Review of a minibinder against anaerobic ribonucleoside-triphosphate reductase-activating protein

The target was the bacterial anaerobic ribonucleoside-triphosphate reductase-activating protein, or possibly one domain of it.

Target sequence: MHWLNIANIIEATEAEGPGLRFVIWVQGCLKRCKGCCNVDLLRIEPATLVTSGEIIQLLRQTAEKVRLEGVTFLGGEPMLQAEGLGDIAEAARHLGLSMMIFTGYKREEITESRFKGCNRLLNATDLLIDGEFEQHNIETKRNWVGSTNQRFHYLSNFYTSEIETRKLVVTNEWRISLQGDVVGNGLPFRIK

Starting binder sequence: NNDFYQMRFFFDGLPDGDYVMRFINSRGQIADVPVRLEDGEVSVQLDREFLEDYLFRLSIRPAR

Predicted starting complex, target first:
């Protein structure tokens, strides 16, 4: 059980990977990617400090209420919190859920000396999408990636490259309050 | 299929019923989309060419 710094959780969304997913955005990133749509997530500061056990309990409760396909880790940089996310990824695997991770680092850069707990996390992961967002190389064909330099790594048999061009039921989700506050996820749109 | 954006909107505190959603793109073009809000949710399909620069303005009004 480890502490995690979490920016946001969406218990069920179809816009962050294949099928209905429980999605965690972590807070904090060492990279300063230009054009990043998650600029507020780059700051290394406390947002919501929770244990991995508390999130696992929420995941189990959600899985009883809806038919989840998997769990997605996003946000700032998941590899900075690999020990705590490893706890969650192993729990998701035991529930029969797929594991998907986005990272700004190339897979070749992800080593235990740099990111403690990363081997355990990746051993529980089905799909890793690596690479920084590059605003001058906008992706137009593949699902879920913003730029053409990002790569799909199939770390298990759960998925094949078919998902990269599969017709999506949902590309974006938007949550709008009566006050006009807008929170979006999925493809990186700007709403005014 | 990359011809369309498949958007789902969740409106907190808006009563279920019939609405028109207005999308205005960066070129000033307008798409008025009649929708039915059920359980706080609507689904909208928009042409990729309408939102090619990932920027839009949105308003929503009752259909009546």
């Amino acid at each position: 059980m480890h502490w995690l710094n979490i920016a946001n959780i969406i218990e069920a969304t179809e816009a962050e990977g294949p099928g209905l997913r429980f999605v965690i955005w972590v807070q904090g990133c060492l990279k300063r990617c230009k054009g990043c749509c998650n600029v507020d997530l780059l700051r290394i500061e406390p947002a919501t400090l929770v244990t991995s056990g508390e999130i696992i309990q929420l995941l189990r409760q959600t899985a009883e209420k809806v038919r989840l396909e998997g769990v997605t880790f996003l946000g700032g940089e998941p590899m900075l919190q690999a020990e705590g996310l490893g706890d969650i990824a192993e729990a998701a695997r035991h529930l029969g859920l797929s594991m998907m991770i986005f990272t700004g680092y190339k897979r070749e850069e992800i080593t235990e000396s740099r990111f403690k707990g990363c081997n355990r996390l990746l051993n529980a992961t089905d799909l890793l999408i690596d690479g920084e967002f590059e605003q001058h190389n906008i992706e137009t064909k593949r699902n879920w990636v913003g730029s053409t330099n990002q790569r799909f790594h199939y770390l298990s048999n759960f998925y094949t490259s078919e998902i990269e061009t599969r017709k999506l039921v949902v590309t974006n989700e938007w949550r709008i309050s009566l006050q006009g506050d807008v929170v979006g996820n999925g493809l990186p749109f700007r709403i005014k | 299929n990359n011809d369309f954006y498949q958007m789902r909107f969740f409106f907190d505190g808006l009563p279920d019923g019939d609405y028109v959603m207005r999308f205005i793109n960066s070129r000033g073009q307008i798409a008025d989309v009649p929708v039915r809000l059920e359980d706080g949710e609507v689904s909208v399909q928009l042409d990729r060419e309408f939102l090619e620069d990932y920027l839009f303005r949105l308003s929503i009004r009752p259909a009546r």

All structures and binding effects were predicted from computer models, and none was measured.

The first variant carried Tyr5→Lys in the binder's first strand, where the tyrosine had rested against the target's Leu187 and Phe189. For binding to the target, the swap was predicted to be harmful, so the starting design remained the baseline. Lysine only grazed target Thr171 and Leu187, and its charged, flexible chain was probably a poor substitute for a ring on this hydrophobic patch.

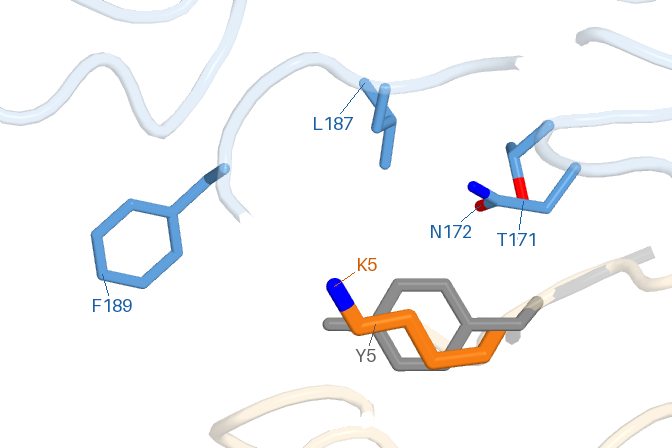
Tyr5→Lys, with the old side chain in gray, the new one in orange, and target Thr171, Asn172, Leu187 and Phe189 in blue. Dashes in these pictures mark polar contacts in a single prediction; the text goes by what most predictions agree on, which may be fewer bonds.

Farther along that strand, Phe11→Tyr altered a ring that touched target Ile176. As far as predicted binding went, the swap was beneficial, and it entered the baseline. Tyrosine met the same isoleucine, so its contacts did not explain why the added hydroxyl helped.

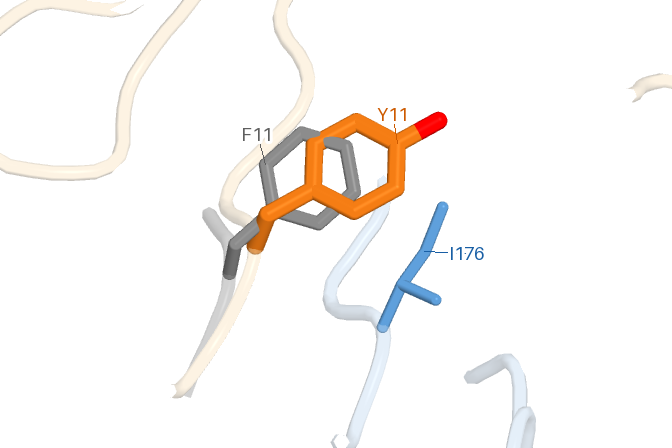
Phe11→Tyr beside target Ile176.

Tyr54→Val replaced a binder loop residue that lay against target Ile138, Leu187, Pro188 and Phe189 and hydrogen-bonded to the backbones of Glu139 and Arg190. In this variant, modelled binding was diminished. Valine kept only the Phe189 contact. Elsewhere, the losses included the salt bridge from binder Arg8 to target Glu173 and the backbone bond from binder Phe56 to target Lys192. A β-branched residue may have suited the loop's shape poorly.

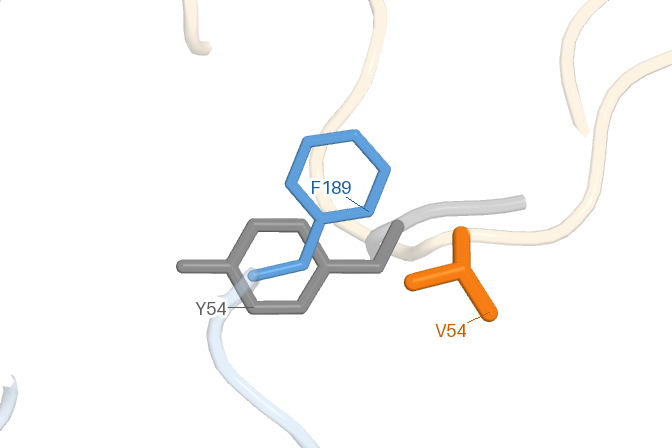
Tyr54→Val near target Phe189, with the old binder laid onto the new pose.

Arg48→Thr shortened a binder loop residue that reached target Thr140. For computed binding, the swap was inconsequential, and it was not kept. Threonine made no lasting contact with the target, suggesting that the arginine's contact had been worth little.

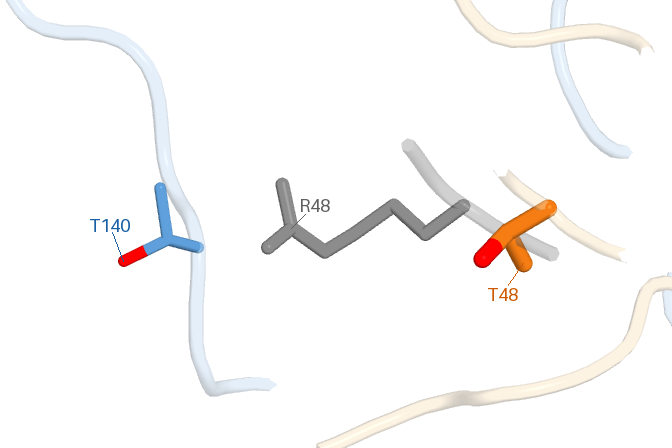
Arg48→Thr near target Thr140.

Phe9→Leu removed a first-strand ring that leaned on target Trp174. In terms of predicted binding, this was detrimental. Leucine still touched the tryptophan, but probably matched its broad, flat face less well than an aromatic ring had.

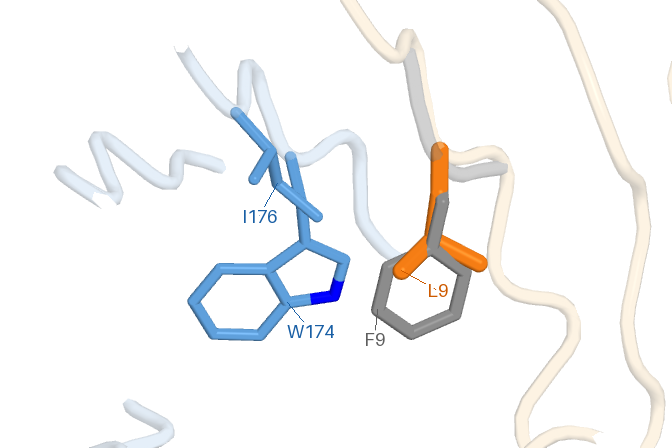
Phe9→Leu with target Trp174 and Ile176.

Gly13→Ile added a side chain in the loop after the first strand, where glycine had only brushed target Leu178. Modelled binding was sharply diminished. Isoleucine made fuller contact with Leu178, while binder Leu58 lost touch with target Ile191. Glycine allows backbone angles that isoleucine resists, so strain in the loop may have outweighed the new contact.

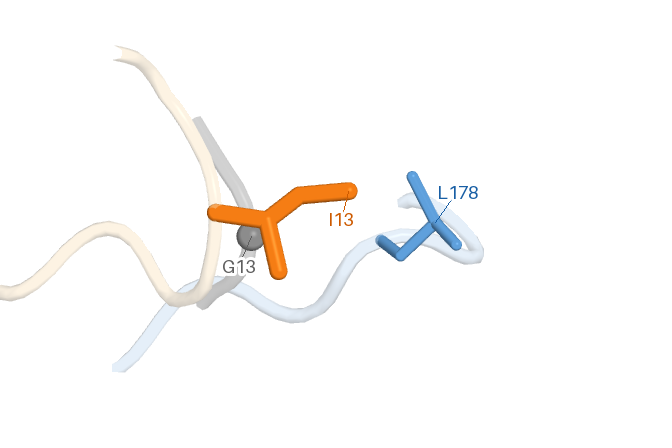
Gly13→Ile beside target Leu178.

Phe9→Tyr put a hydroxyl on the binder ring next to target Trp174. For binding, the swap was predicted to be very harmful. Tyrosine touched both Trp174 and Ile176 of the target, so the contacts alone did not account for the drop. One possible cost was burying a polar group among hydrophobic side chains without a hydrogen-bond partner.

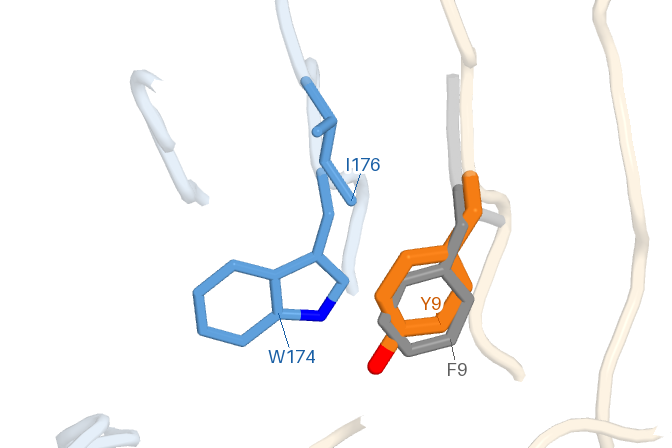
Phe9→Tyr with target Trp174 and Ile176.

Tyr5→Arg revisited the binder ring that lay on target Leu187 and Phe189. As far as computed binding went, it was detrimental. Arginine reached both residues, although binder Met7 lost its contact with target Phe189. As with lysine, a charged chain seemed less suited to this surface than the ring.

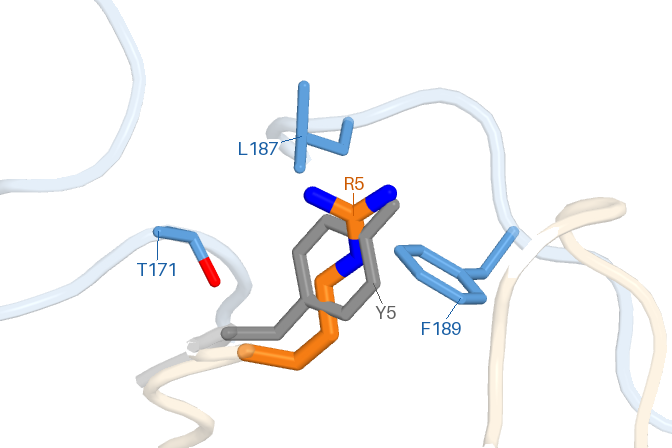
Tyr5→Arg with target Thr171, Leu187 and Phe189.

Tyr5→Met exchanged the same ring, over target Leu187 and Phe189, for an uncharged chain. Predicted binding was greatly diminished. Methionine retained both contacts, while binder Tyr54 parted from target Pro188. Hydrophobicity alone appeared insufficient here, and all three replacements pointed to a need for tyrosine's shape, though the contacts did not make clear why methionine fared worst.

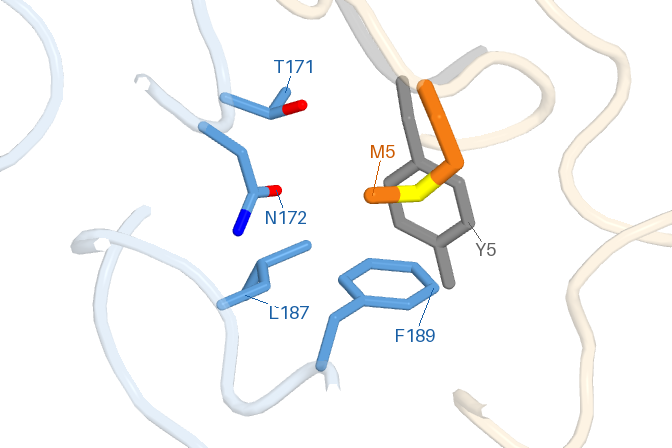
Tyr5→Met with target Thr171, Asn172, Leu187 and Phe189.

Tyr11→Met replaced the tyrosine adopted earlier, which sat against target Ile176. For modelled binding, the swap was harmful. Methionine touched Ile176 too, as both rings had. A rigid ring may have covered the isoleucine better than a flexible chain could.

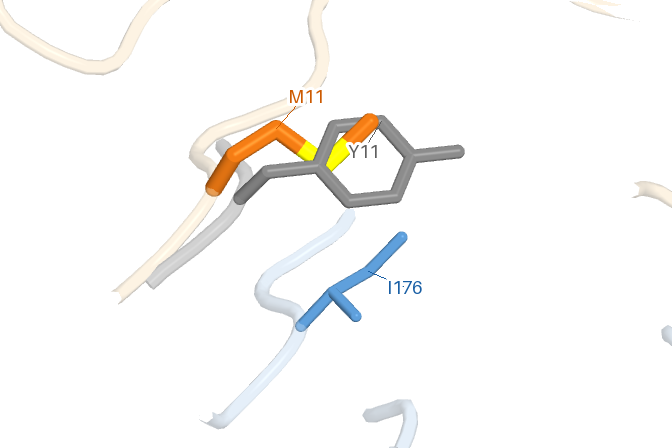
Tyr11→Met beside target Ile176.

Tyr54→Asn returned to the binder loop residue that spanned target Ile138, Leu187, Pro188 and Phe189 and bonded to the backbones of Glu139 and Arg190. As far as predicted binding went, it was neutral, and the baseline kept tyrosine. Asparagine held the Phe189 contact and the backbone bond with Arg190, and added a hydrogen bond to the Pro188 backbone. Since valine had lost the Arg190 bond, backbone pairing probably mattered more here than bulk.

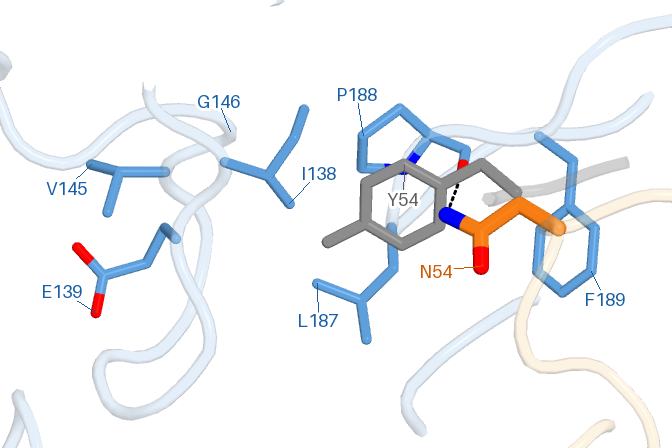
Tyr54→Asn among target residues including Ile138, Glu139, Leu187, Pro188 and Phe189.

Leu58→Phe enlarged a residue in the binder's fifth strand that touched target Ile191. Computed binding was enhanced, and the swap joined Tyr11 in the baseline. Phenylalanine reached target Ile176 and Val182 as well as Ile191. Binder Met7 also gained contact with target Asn172 and Trp174, and binder Phe9 with target Ile176. The larger ring likely filled hydrophobic space that leucine had left open.

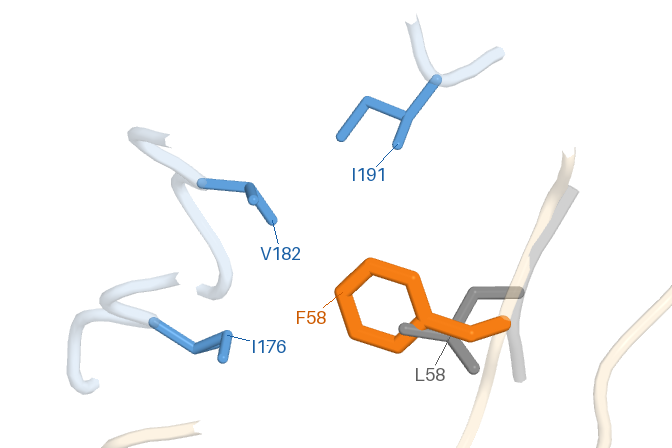
Leu58→Phe with target Ile176, Val182 and Ile191.

Near the binder's N-terminus, Asn2→Leu replaced a residue that touched target Thr140 and Lys141 and hydrogen-bonded to the latter's backbone. For predicted binding, the swap was inconsequential, and it was not carried forward. Leucine kept only a contact with Lys141, which suggested that the hydrogen bond had contributed little.

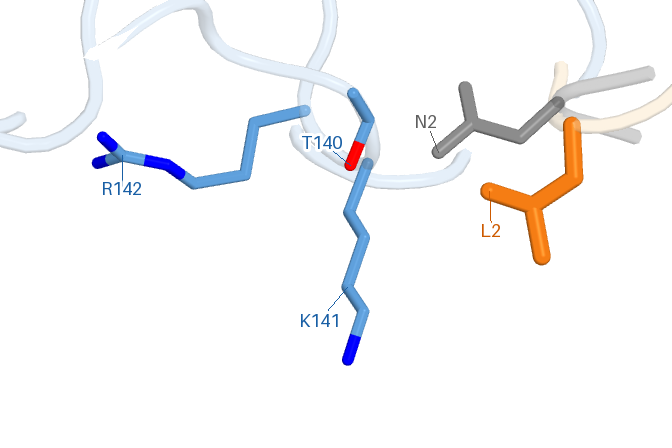
Asn2→Leu with target Thr140, Lys141 and Arg142.

Gln6→Pro changed a first-strand residue that lay along target Val169 and Val170 and made backbone hydrogen bonds with Thr171 and Asn172. In terms of modelled binding, it was beneficial, and it became part of the baseline. Proline gave up the Asn172 bond but kept the bonding to Thr171, and nestled against that threonine and both valines. Proline often disrupts strands, but here its ring may have fixed the backbone in a suitable shape while presenting a nonpolar surface.

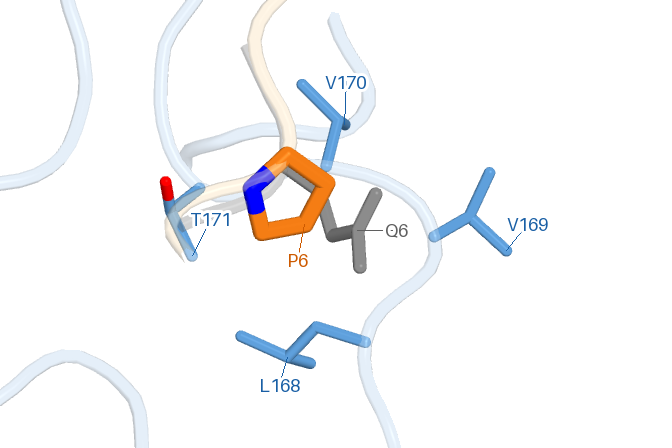
Gln6→Pro with target Leu168, Val169, Val170 and Thr171.

Phe9→Gln put an amide in place of the binder ring that now touched target Trp174 and Ile176. Predicted binding was severely diminished. The variant could not be placed reliably on the target, so its contacts were unknown. Together with the leucine and tyrosine results, this suggested that the site favored a wholly nonpolar aromatic ring.

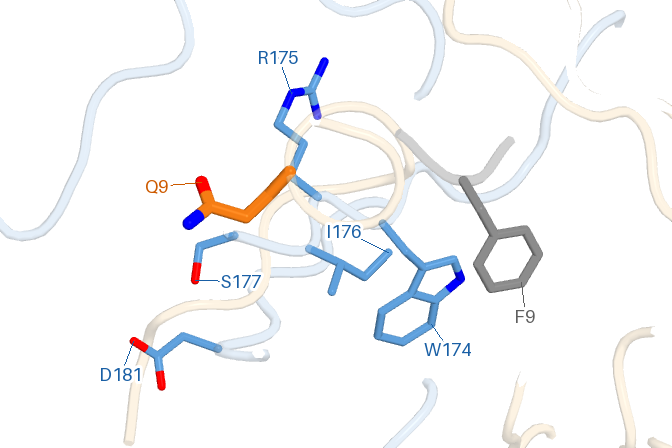
Phe9→Gln laid onto the earlier design's pose, with target Trp174, Arg175, Ile176, Ser177 and Asp181.

Asp12→Leu altered a binder loop residue that touched target Ser177 and Leu178 and paired through its backbone with Ile176. For computed binding, the swap made little difference, and aspartate stayed. Leucine kept only the backbone bond, which was probably the main contribution of this position.

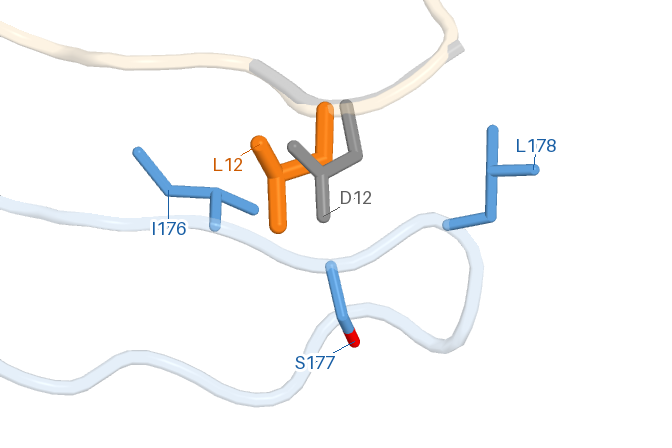
Asp12→Leu with target Ile176, Ser177 and Leu178.

Leu51→Asp introduced a charge where a binder loop leucine met target Phe189. As far as predicted binding went, it was detrimental. Aspartate remained against Phe189, and binder Tyr54 picked up a contact with target Leu187. The likely cost was holding a carboxylate, which prefers water, against a nonpolar ring.

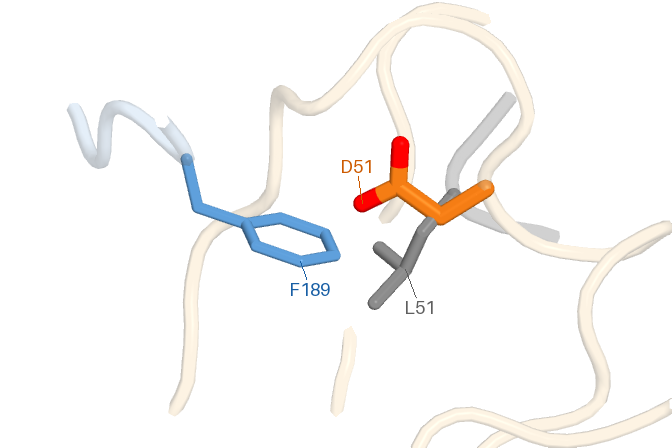
Leu51→Asp beside target Phe189.

The best design overall carried Phe11→Tyr + Leu58→Phe + Gln6→Pro. It was predicted to bind far better than the starting design, and its interface was modelled with confidence.

Final binder sequence: NNDFYPMRFFYDGLPDGDYVMRFINSRGQIADVPVRLEDGEVSVQLDREFLEDYLFRFSIRPAR

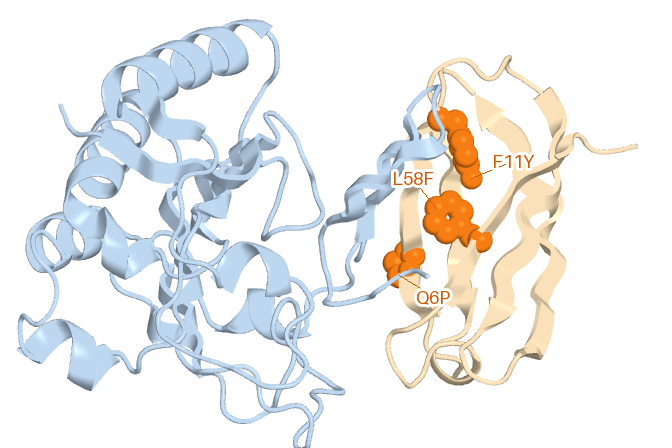
The whole final complex, with the target in pale blue, the binder in pale orange and the side chains that differ from the start as orange spheres.

The predictions favored a binder that paired its backbone with two stretches of the target. Binder Pro6, Arg8, Phe10 and Asp12 hydrogen-bonded along target Thr171 to Ile176, while binder Tyr54 and Phe56 paired with target Arg190, and Phe56 also with Lys192. Binder Arg8 added salt bridges to target Glu14 and Glu173, although the side chains at binder positions 8, 10 and 56 were never varied.

Around that pairing, the models preferred rings over the target's hydrophobic residues: tyrosine at binder position 5 against Leu187 and Phe189, phenylalanine at 9 against Trp174 and Ile176, tyrosine at 11 against Ile176, and phenylalanine at 58 across Ile176, Val182 and Ile191. They also favored proline at binder position 6, glycine at 13 and leucine at 51. Position 54 accepted tyrosine or asparagine, and positions 2, 12 and 48 each tolerated the one swap tried.

The choices to avoid in the binder, by these predictions, were flexible chains in place of the rings at 5 and 11, a polar group or a smaller aliphatic chain at 9, isoleucine at 13, valine at 54 and a negative charge at 51. Many of those side chains still touched their target partners, so contact alone was a poor guide to predicted binding.